Researcher: The target is the bacterial arsenic resistance regulator ArsR: MKKQEAVSMFDALASELRLDIVKLLVRFGEDGLVAGEIGSQLNIPPTNLSFHLKALAHSGLIYAEQEGRFQRYRANTSALMGLVDYLMEECCAQQTKLKTNACEPSRQKL

The starting design is a 74-residue minibinder: MEAILRQLSPASRRRALRIVEAAPPGEEAGEILYDVAISLNRADRRIINRLFEEIPMSEAPRQEMIRLLRELGQ

Predicted starting complex, target first:
């Protein structure tokens, strides 16, 4: 992951609403949610929601899959873990006394 | 909405108006306005992002945006 890619992802996450959306989609895992369900659960008007969904998708933090006439959104957990790995990449170089799990970003799906 | 749009530079307001007016009638307003945001300089992009963070959009946000941008350009 390049620095510019990480900055793009953090810029997309610099929103209370977009943080809520990402965390909601993480919680729903592989099932994901269609846009109407996201808006209903978070009480976000449709136009505001579509702006935020496009911003998150453009950053790669979420992705959509066509499901009939609706789009189903899912969190991109690989991208999220890649961002964590980017921030922590220097951790293990200097922390030989720490537990190896502390220097390894979570490799298991949450 | 008008107070936030007034913070945009005149050039950004003109560009936003052109993009919104040219968009196909069936295109979703939030997606159009994201395309506007990424076409602007960084400072004005943040202003558009704040708009969508702070202001719940009406059922006809495209026409309201066009009207306001035209008025601010007068």
């Amino acid at each position: 992951m390049k620095k510019q890619e990480a900055v793009s992802m953090f810029d997309a996450l610099a929103s209370e609403l977009r943080l809520d959306i990402v965390k909601l989609l993480v919680r729903f895992g592989e099932d994901g949610l269609v846009a109407g369900e996201i808006g209903s659960q978070l009480n976000i008007p449709p136009t505001n929601l579509s702006f935020h969904l496009k911003a998150l998708a453009h950053s790669g933090l979420i992705y959509a899959e066509q499901e009939g006439r609706f789009q189903r959104y899912r969190a991109n957990t690989s991208a999220l873990m890649g961002l964590v790995d980017y921030l922590m990449e220097e951790c293990c170089a200097q922390q030989t006394k720490l537990k190896t799990n502390a220097c390894e970003p979570s490799r298991q799906k949450l | 909405m008008e107070a936030i749009l007034r913070q945009l530079s005149p050039a950004s307001r003109r560009r936003a108006l052109r993009i919104v007016e040219a968009a196909p009638p069936g295109e979703e307003a939030g997606e159009i306005l994201y395309d506007v945001a990424i076409s602007l300089n960084r400072a004005d992009r943040r202003i558009i992002n704040r708009l969508f963070e702070e202001i719940p959009m009406s059922e006809a946000p495209r026409q309201e945006m066009i009207r306001l941008l035209r008025e601010l350009g007068q």

Where does it sit?

Modeller: On a mostly helical patch around the target's F51, including T47, N48, S50, H52, K54, A55 and H58, with R18 nearby. The binder uses helices 3 and 4, adjoining loops and the start of helix 5. Every structure and binding verdict here comes from computation, not experiment.

Researcher: Take F52Y/I55L. Binder F52, in helix 4, rests on target N48 and F51, and its backbone hydrogen-bonds to N48 and H52. Loop residue I55 also bonds to N48 through its backbone.

Modeller: The predicted loss is large, and no reliable binding mode emerges. Tyrosine's hydroxyl may not fit, though the leucine could contribute.

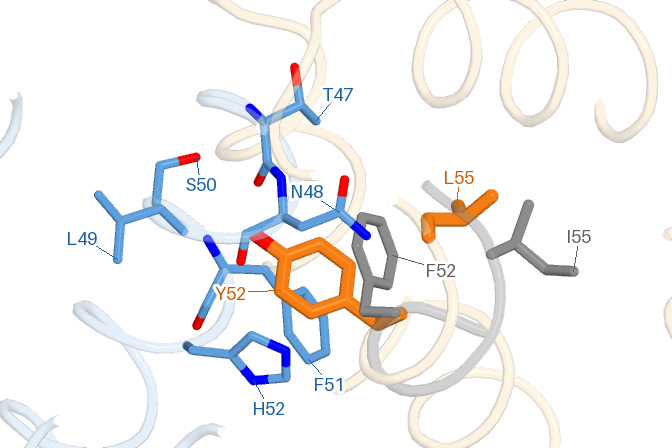
F52Y/I55L overlaid on the earlier pose near target N48, F51 and H52, with old side chains gray, new ones orange and target residues blue. Dashes in these pictures mark polar contacts in a single prediction; the text goes by what most predictions agree on, which may be fewer bonds.

Researcher: And A37L/E53N? A37, in helix 3, touches target F51. E53, in helix 4, hydrogen-bonds to target S15 and the backbone of E16 and L17.

Modeller: The modelled interface deteriorates sharply. L37 still meets F51, but N53 keeps only the S15 bond. Contacts shift elsewhere too, so the bulkier leucine may be displacing the binder.

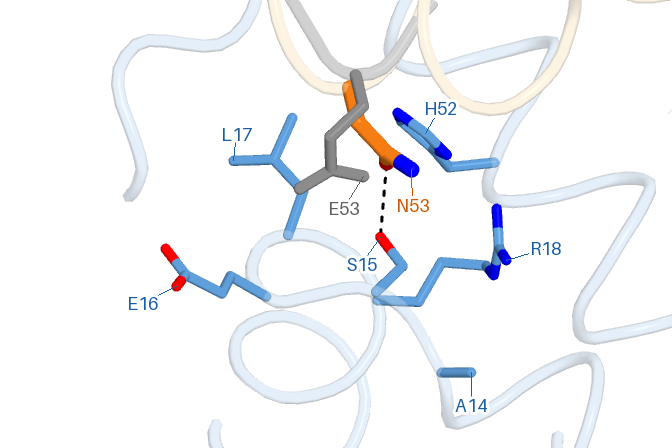
E53N beside target S15, E16 and L17.

Researcher: What about E28D/N49D? Loop residue E28 hydrogen-bonds to target S50. N49, in helix 4, bonds to target R18 and touches F51.

Modeller: A predicted gain, and this becomes the best design so far. D28 keeps the S50 bond, while D49 forms a salt bridge with R18. Pairing those charges is the likely benefit, although neither replacement is isolated.

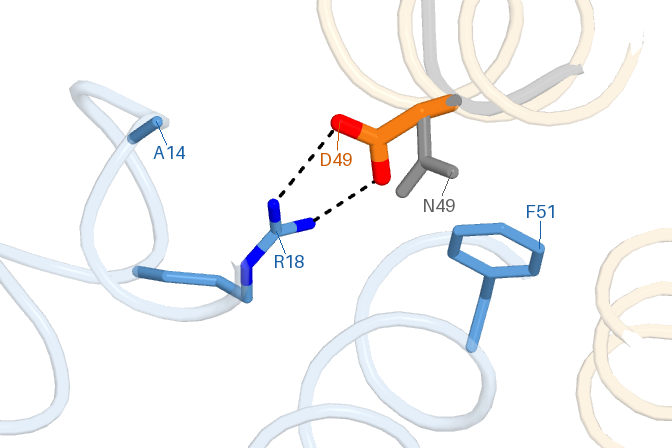
N49D with target R18 and F51.

Researcher: F52N/M57T? Besides the phenylalanine, that changes a loop methionine lying against target T47 and N48, with a backbone bond to N48.

Modeller: It brings a large predicted loss. N52 still reaches N48 and F51 but loses the H52 bond, and T57 makes no lasting contact. Both smaller, polar side chains probably cover this surface poorly.

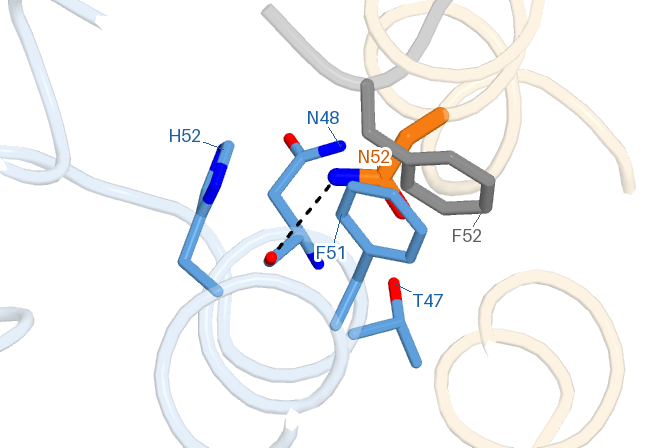
F52N among target N48, F51 and H52.

Researcher: How does E53D/P61D fare? E53 grips the target's S15 to L17 stretch, close to the like-charged E16. P61, in helix 5, leans on target T47.

Modeller: The modelled interface deteriorates. D53 bonds to target S15 and H52 but drops the backbone contacts, and D61 leaves T47. The lost packing may matter, but the effects cannot be separated.

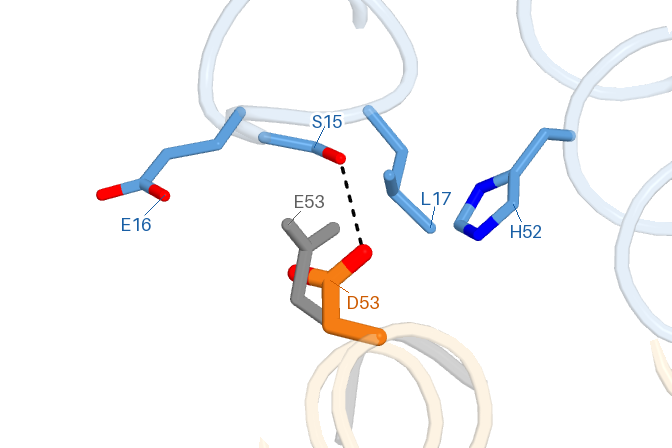
E53D near target S15, E16 and H52.

Researcher: Consider Y34W/M57N. Y34, in helix 3, lies across target F51, K54, A55 and H58, hydrogen-bonding to H58. M57 covers target T47 and N48.

Modeller: The predicted loss is severe, leaving no trustworthy pose. Tryptophan may be too large, or asparagine a poor substitute for methionine's flexible, nonpolar chain.

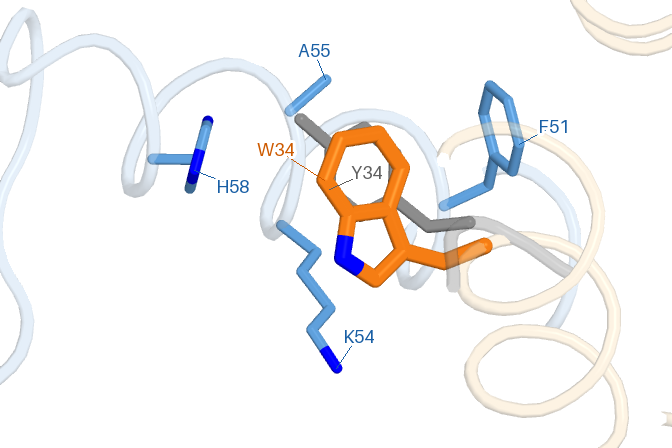
Y34W overlaid on the earlier pose, with target F51, K54, A55 and H58.

Researcher: Then Y34V/P56T? It changes the same tyrosine and a loop proline that grazes target P45 and N48.

Modeller: The modelled interface deteriorates badly, with no dependable placement. Valine probably cannot span the ring's surface, and removing proline may loosen the loop.

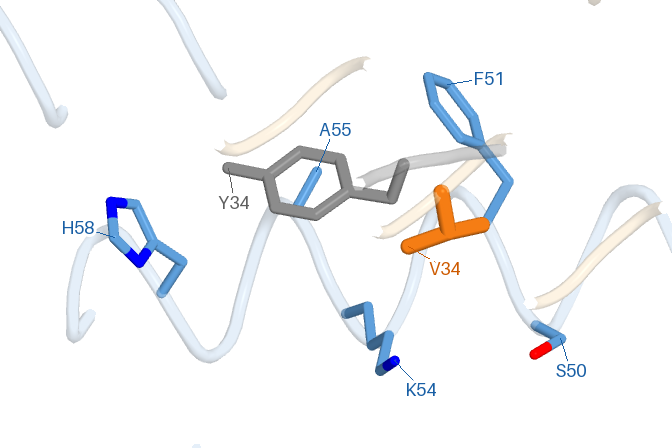
Y34V facing target F51, K54, A55 and H58.

Researcher: And Y34F/I38Q? I38, a helical turn beyond that tyrosine, has no persistent target contact.

Modeller: The modelled interface improves, making this the best design so far. F34 keeps the ring's packing, and Q38 takes over hydrogen bonding to target H58, though binder A37 leaves F51. The two residues seem to divide tyrosine's jobs between them.

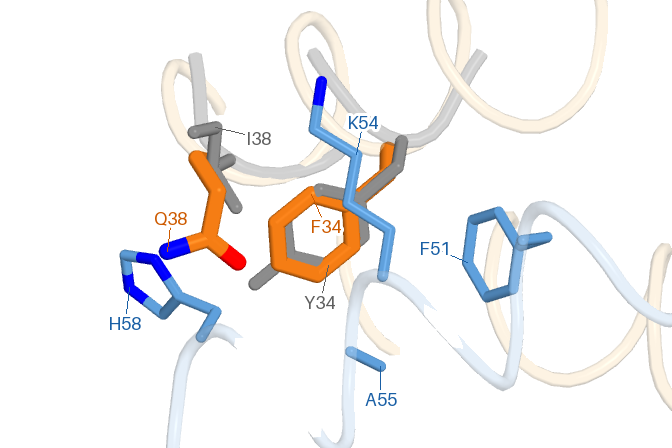
Y34F/I38Q against target F51, K54, A55 and H58.

Researcher: What happens with D49G/E53K? D49 pairs with target R18, and E53 still holds the S15 to L17 stretch.

Modeller: A heavy predicted loss, with no convincing complex. Glycine removes the salt bridge and may weaken helix 4, while lysine could be repelled by R18.

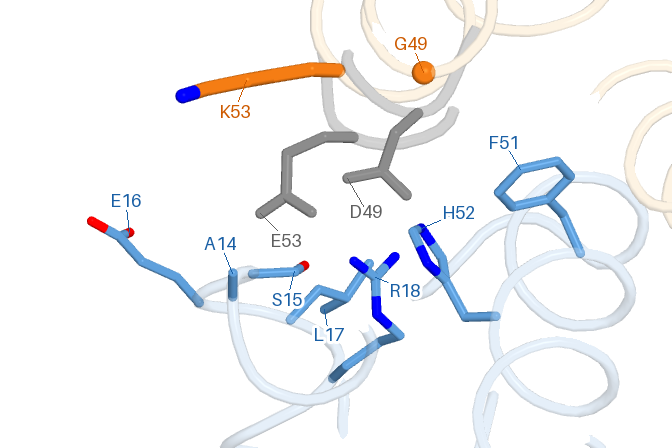
D49G/E53K near target S15, E16 and R18.

Researcher: G30N/F52H? G30, in helix 3, just brushes target T47 and F51, while F52 sits on N48 and F51.

Modeller: The model cannot place this mutant reliably, a large predicted loss. Histidine is more polar than phenylalanine, and asparagine may crowd the space glycine leaves.

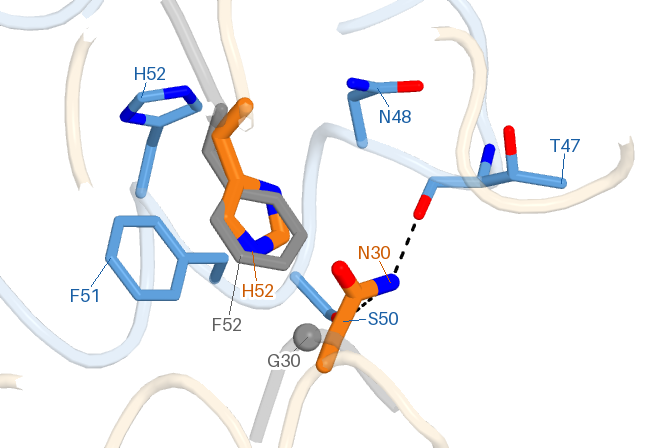
G30N/F52H around target T47, N48 and F51.

Researcher: What about D49E/F52V, changing R18's partner and that same ring?

Modeller: The modelled interface deteriorates greatly. E49 keeps the salt bridge. V52 touches target N48 and F51 but loses the backbone bonds to N48 and H52, which makes valine the likelier cause.

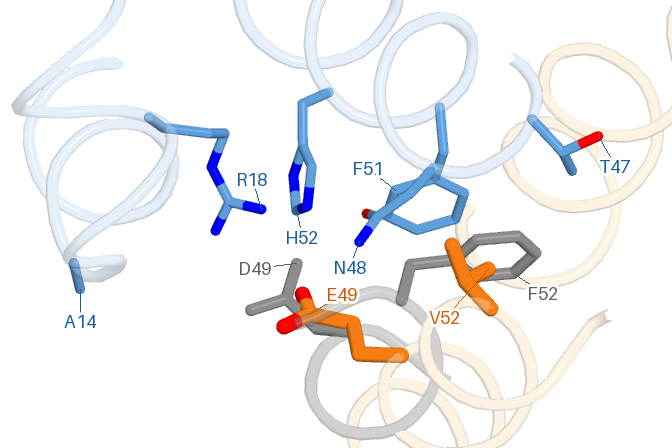
D49E/F52V with target R18, N48, F51 and H52.

Researcher: Take L33M/E53T. L33, in helix 3, scarcely reaches target F51. E53 has its bonds around target S15, next to acidic E16.

Modeller: That is a predicted gain, and it is carried forward as the best design so far. M33 remains marginal, T53 trades the old contacts for a hydrogen bond to target H52, and binder F52 stops packing against N48. Relieving repulsion may help, but N53 also removed the charge, in a mutant that fared badly, so the partner replacements or threonine's own fit may matter.

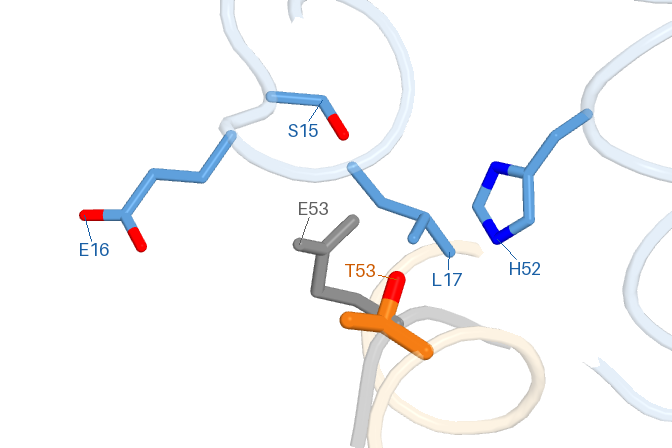
E53T beside target S15, E16 and H52.

Researcher: And D28N/F52I? D28 bonds to target S50. F52 touches target F51, with backbone bonds to N48 and H52.

Modeller: The predicted loss is large. N28 keeps its bond and I52 meets N48 and F51, but binder positions 52 and 53 both lose H52. The salt bridge from binder D35 to target K54 also goes. A branched side chain may seat helix 4 differently.

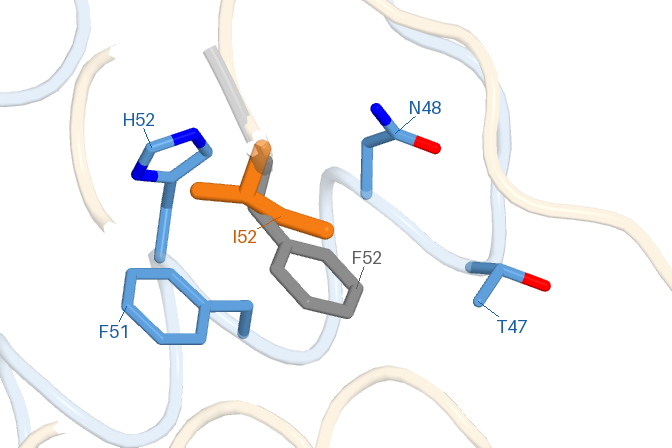
F52I among target N48, F51 and H52.

Researcher: A29L/L51S? Binder A29, in helix 3, grazes target T47, and binder L51, in helix 4, grazes N48.

Modeller: The prediction is essentially unchanged, so neither is kept. L29 now rests on T47 as binder P61 leaves it, and S51 stays peripheral. Binder E27 gains a salt bridge to target K54, without net benefit.

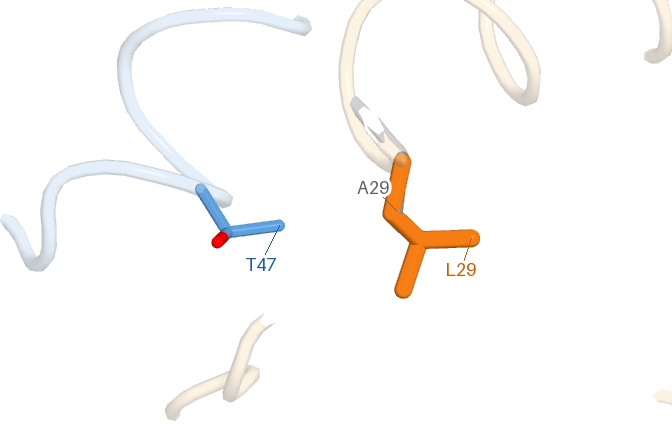
A29L next to target T47.

Researcher: What of F34Y/I55E? F34 spans target F51, K54, A55 and H58, and I55 bonds to N48 through its backbone.

Modeller: The modelled interface holds level, and the best design so far stands. Y34 packs similarly and E55 keeps the backbone bond. This suggests either ring serves, and that Q38 may explain the earlier gain.

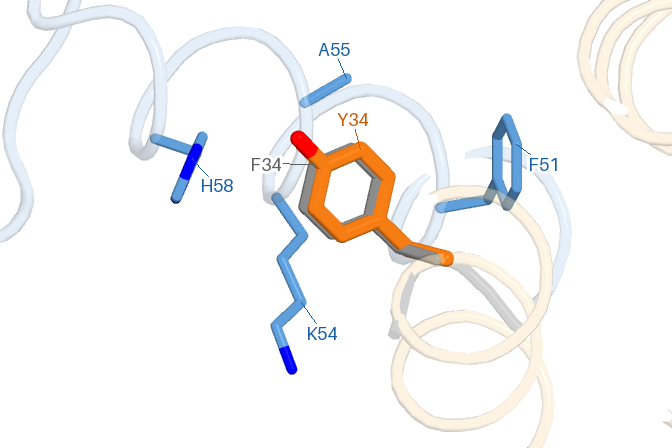
F34Y against target F51, K54, A55 and H58.

Researcher: D28E/A29L, changing the residue bonded to target S50 and the alanine near T47?

Modeller: There is no appreciable predicted change, so it is set aside. E28 bonds to both S50 and T47, and L29 touches T47. Extra contacts at this edge apparently add little.

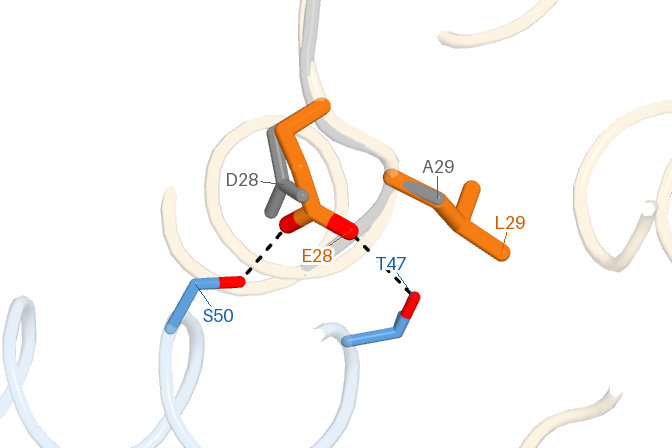
D28E/A29L with target T47 and S50.

Researcher: And D49E/L51T? D49 pairs with target R18, while binder L51 hardly meets N48.

Modeller: It is a predicted tie and is not adopted. E49 retains the salt bridge and T51 stays marginal. Either acid seems adequate, which further implicates valine in D49E/F52V.

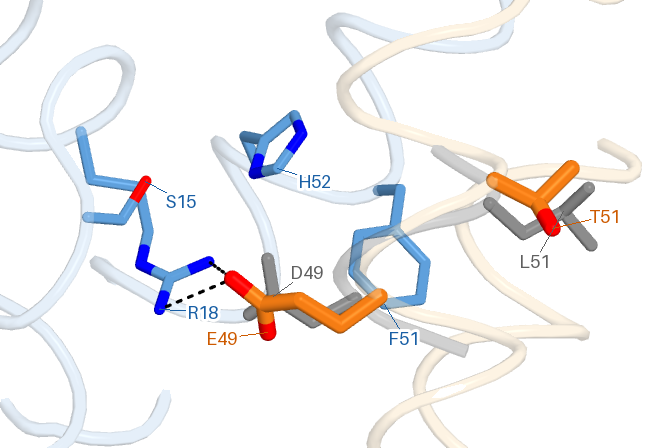
D49E/L51T near target R18 and F51.

Researcher: How about E31P/I55L? E31, in helix 3, lies against target K54, and I55 has its backbone bond to N48.

Modeller: The modelled interface deteriorates drastically, with no credible pose. Proline may distort the helix, but I55L also appeared in an earlier large loss and cannot be cleared.

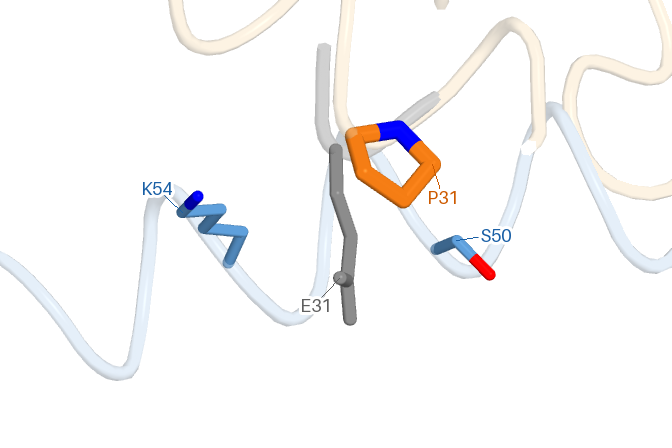
E31P overlaid on the earlier pose beside target S50 and K54.

Researcher: G30T/F34L? G30 skims target T47, S50 and F51, and F34 covers the surface from F51 to H58.

Modeller: This is a large predicted loss, without a reliable binding mode. Threonine may crowd a close approach, and leucine lacks the ring's flat face.

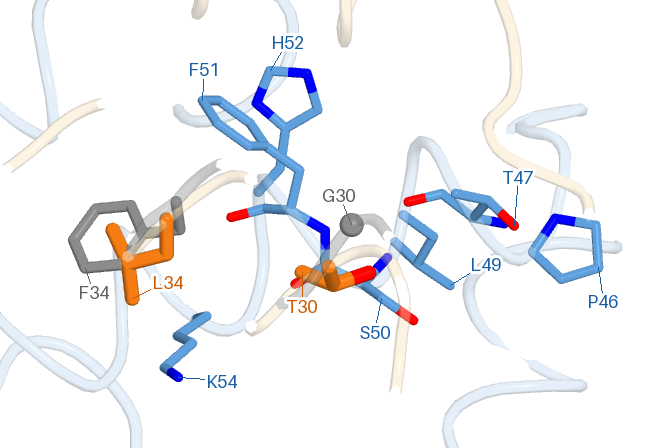
G30T/F34L overlaid on the earlier pose near target T47, S50, F51 and K54.

Researcher: Which design comes out best overall?

Modeller: The one carrying E28D/L33M/Y34F/I38Q/N49D/E53T. Its modelled interface is confident and greatly improved over the start: MEAILRQLSPASRRRALRIVEAAPPGEDAGEIMFDVAQSLNRADRRIIDRLFTEIPMSEAPRQEMIRLLRELGQ

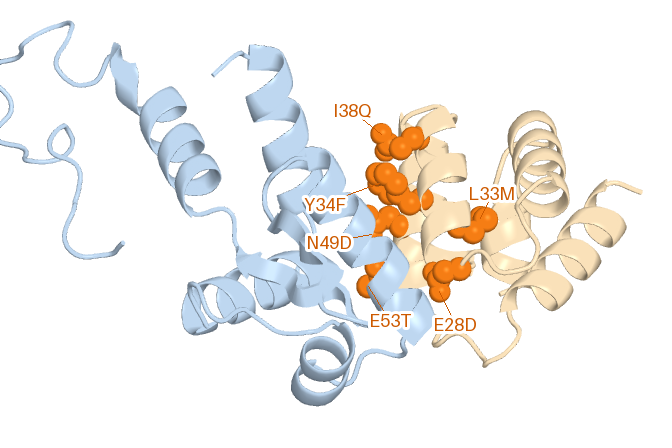
The final complex, with the target pale blue, the binder pale orange and changed side chains as orange spheres.

Researcher: So what does this target want?

Modeller: The predictions favor nonpolar packing around target F51, from phenylalanine at binder position 52, phenylalanine or tyrosine at 34, and I48. Around that, they favor an acid at 49 for target R18, D35 and E31 against K54, and hydrogen-bonding side chains at 28 for S50, 38 for H58 and 53 for H52, where threonine does well. The following loop bonds to target N48 through its backbone, while binder M57 and P61 cover T47.

They argue against replacing binder F52 or M57, enlarging G30, putting tryptophan or an aliphatic residue at 34, or introducing proline into helix 3. Binder positions 29 and 51 look tolerant. Since every mutant pairs two replacements, these preferences remain inferences.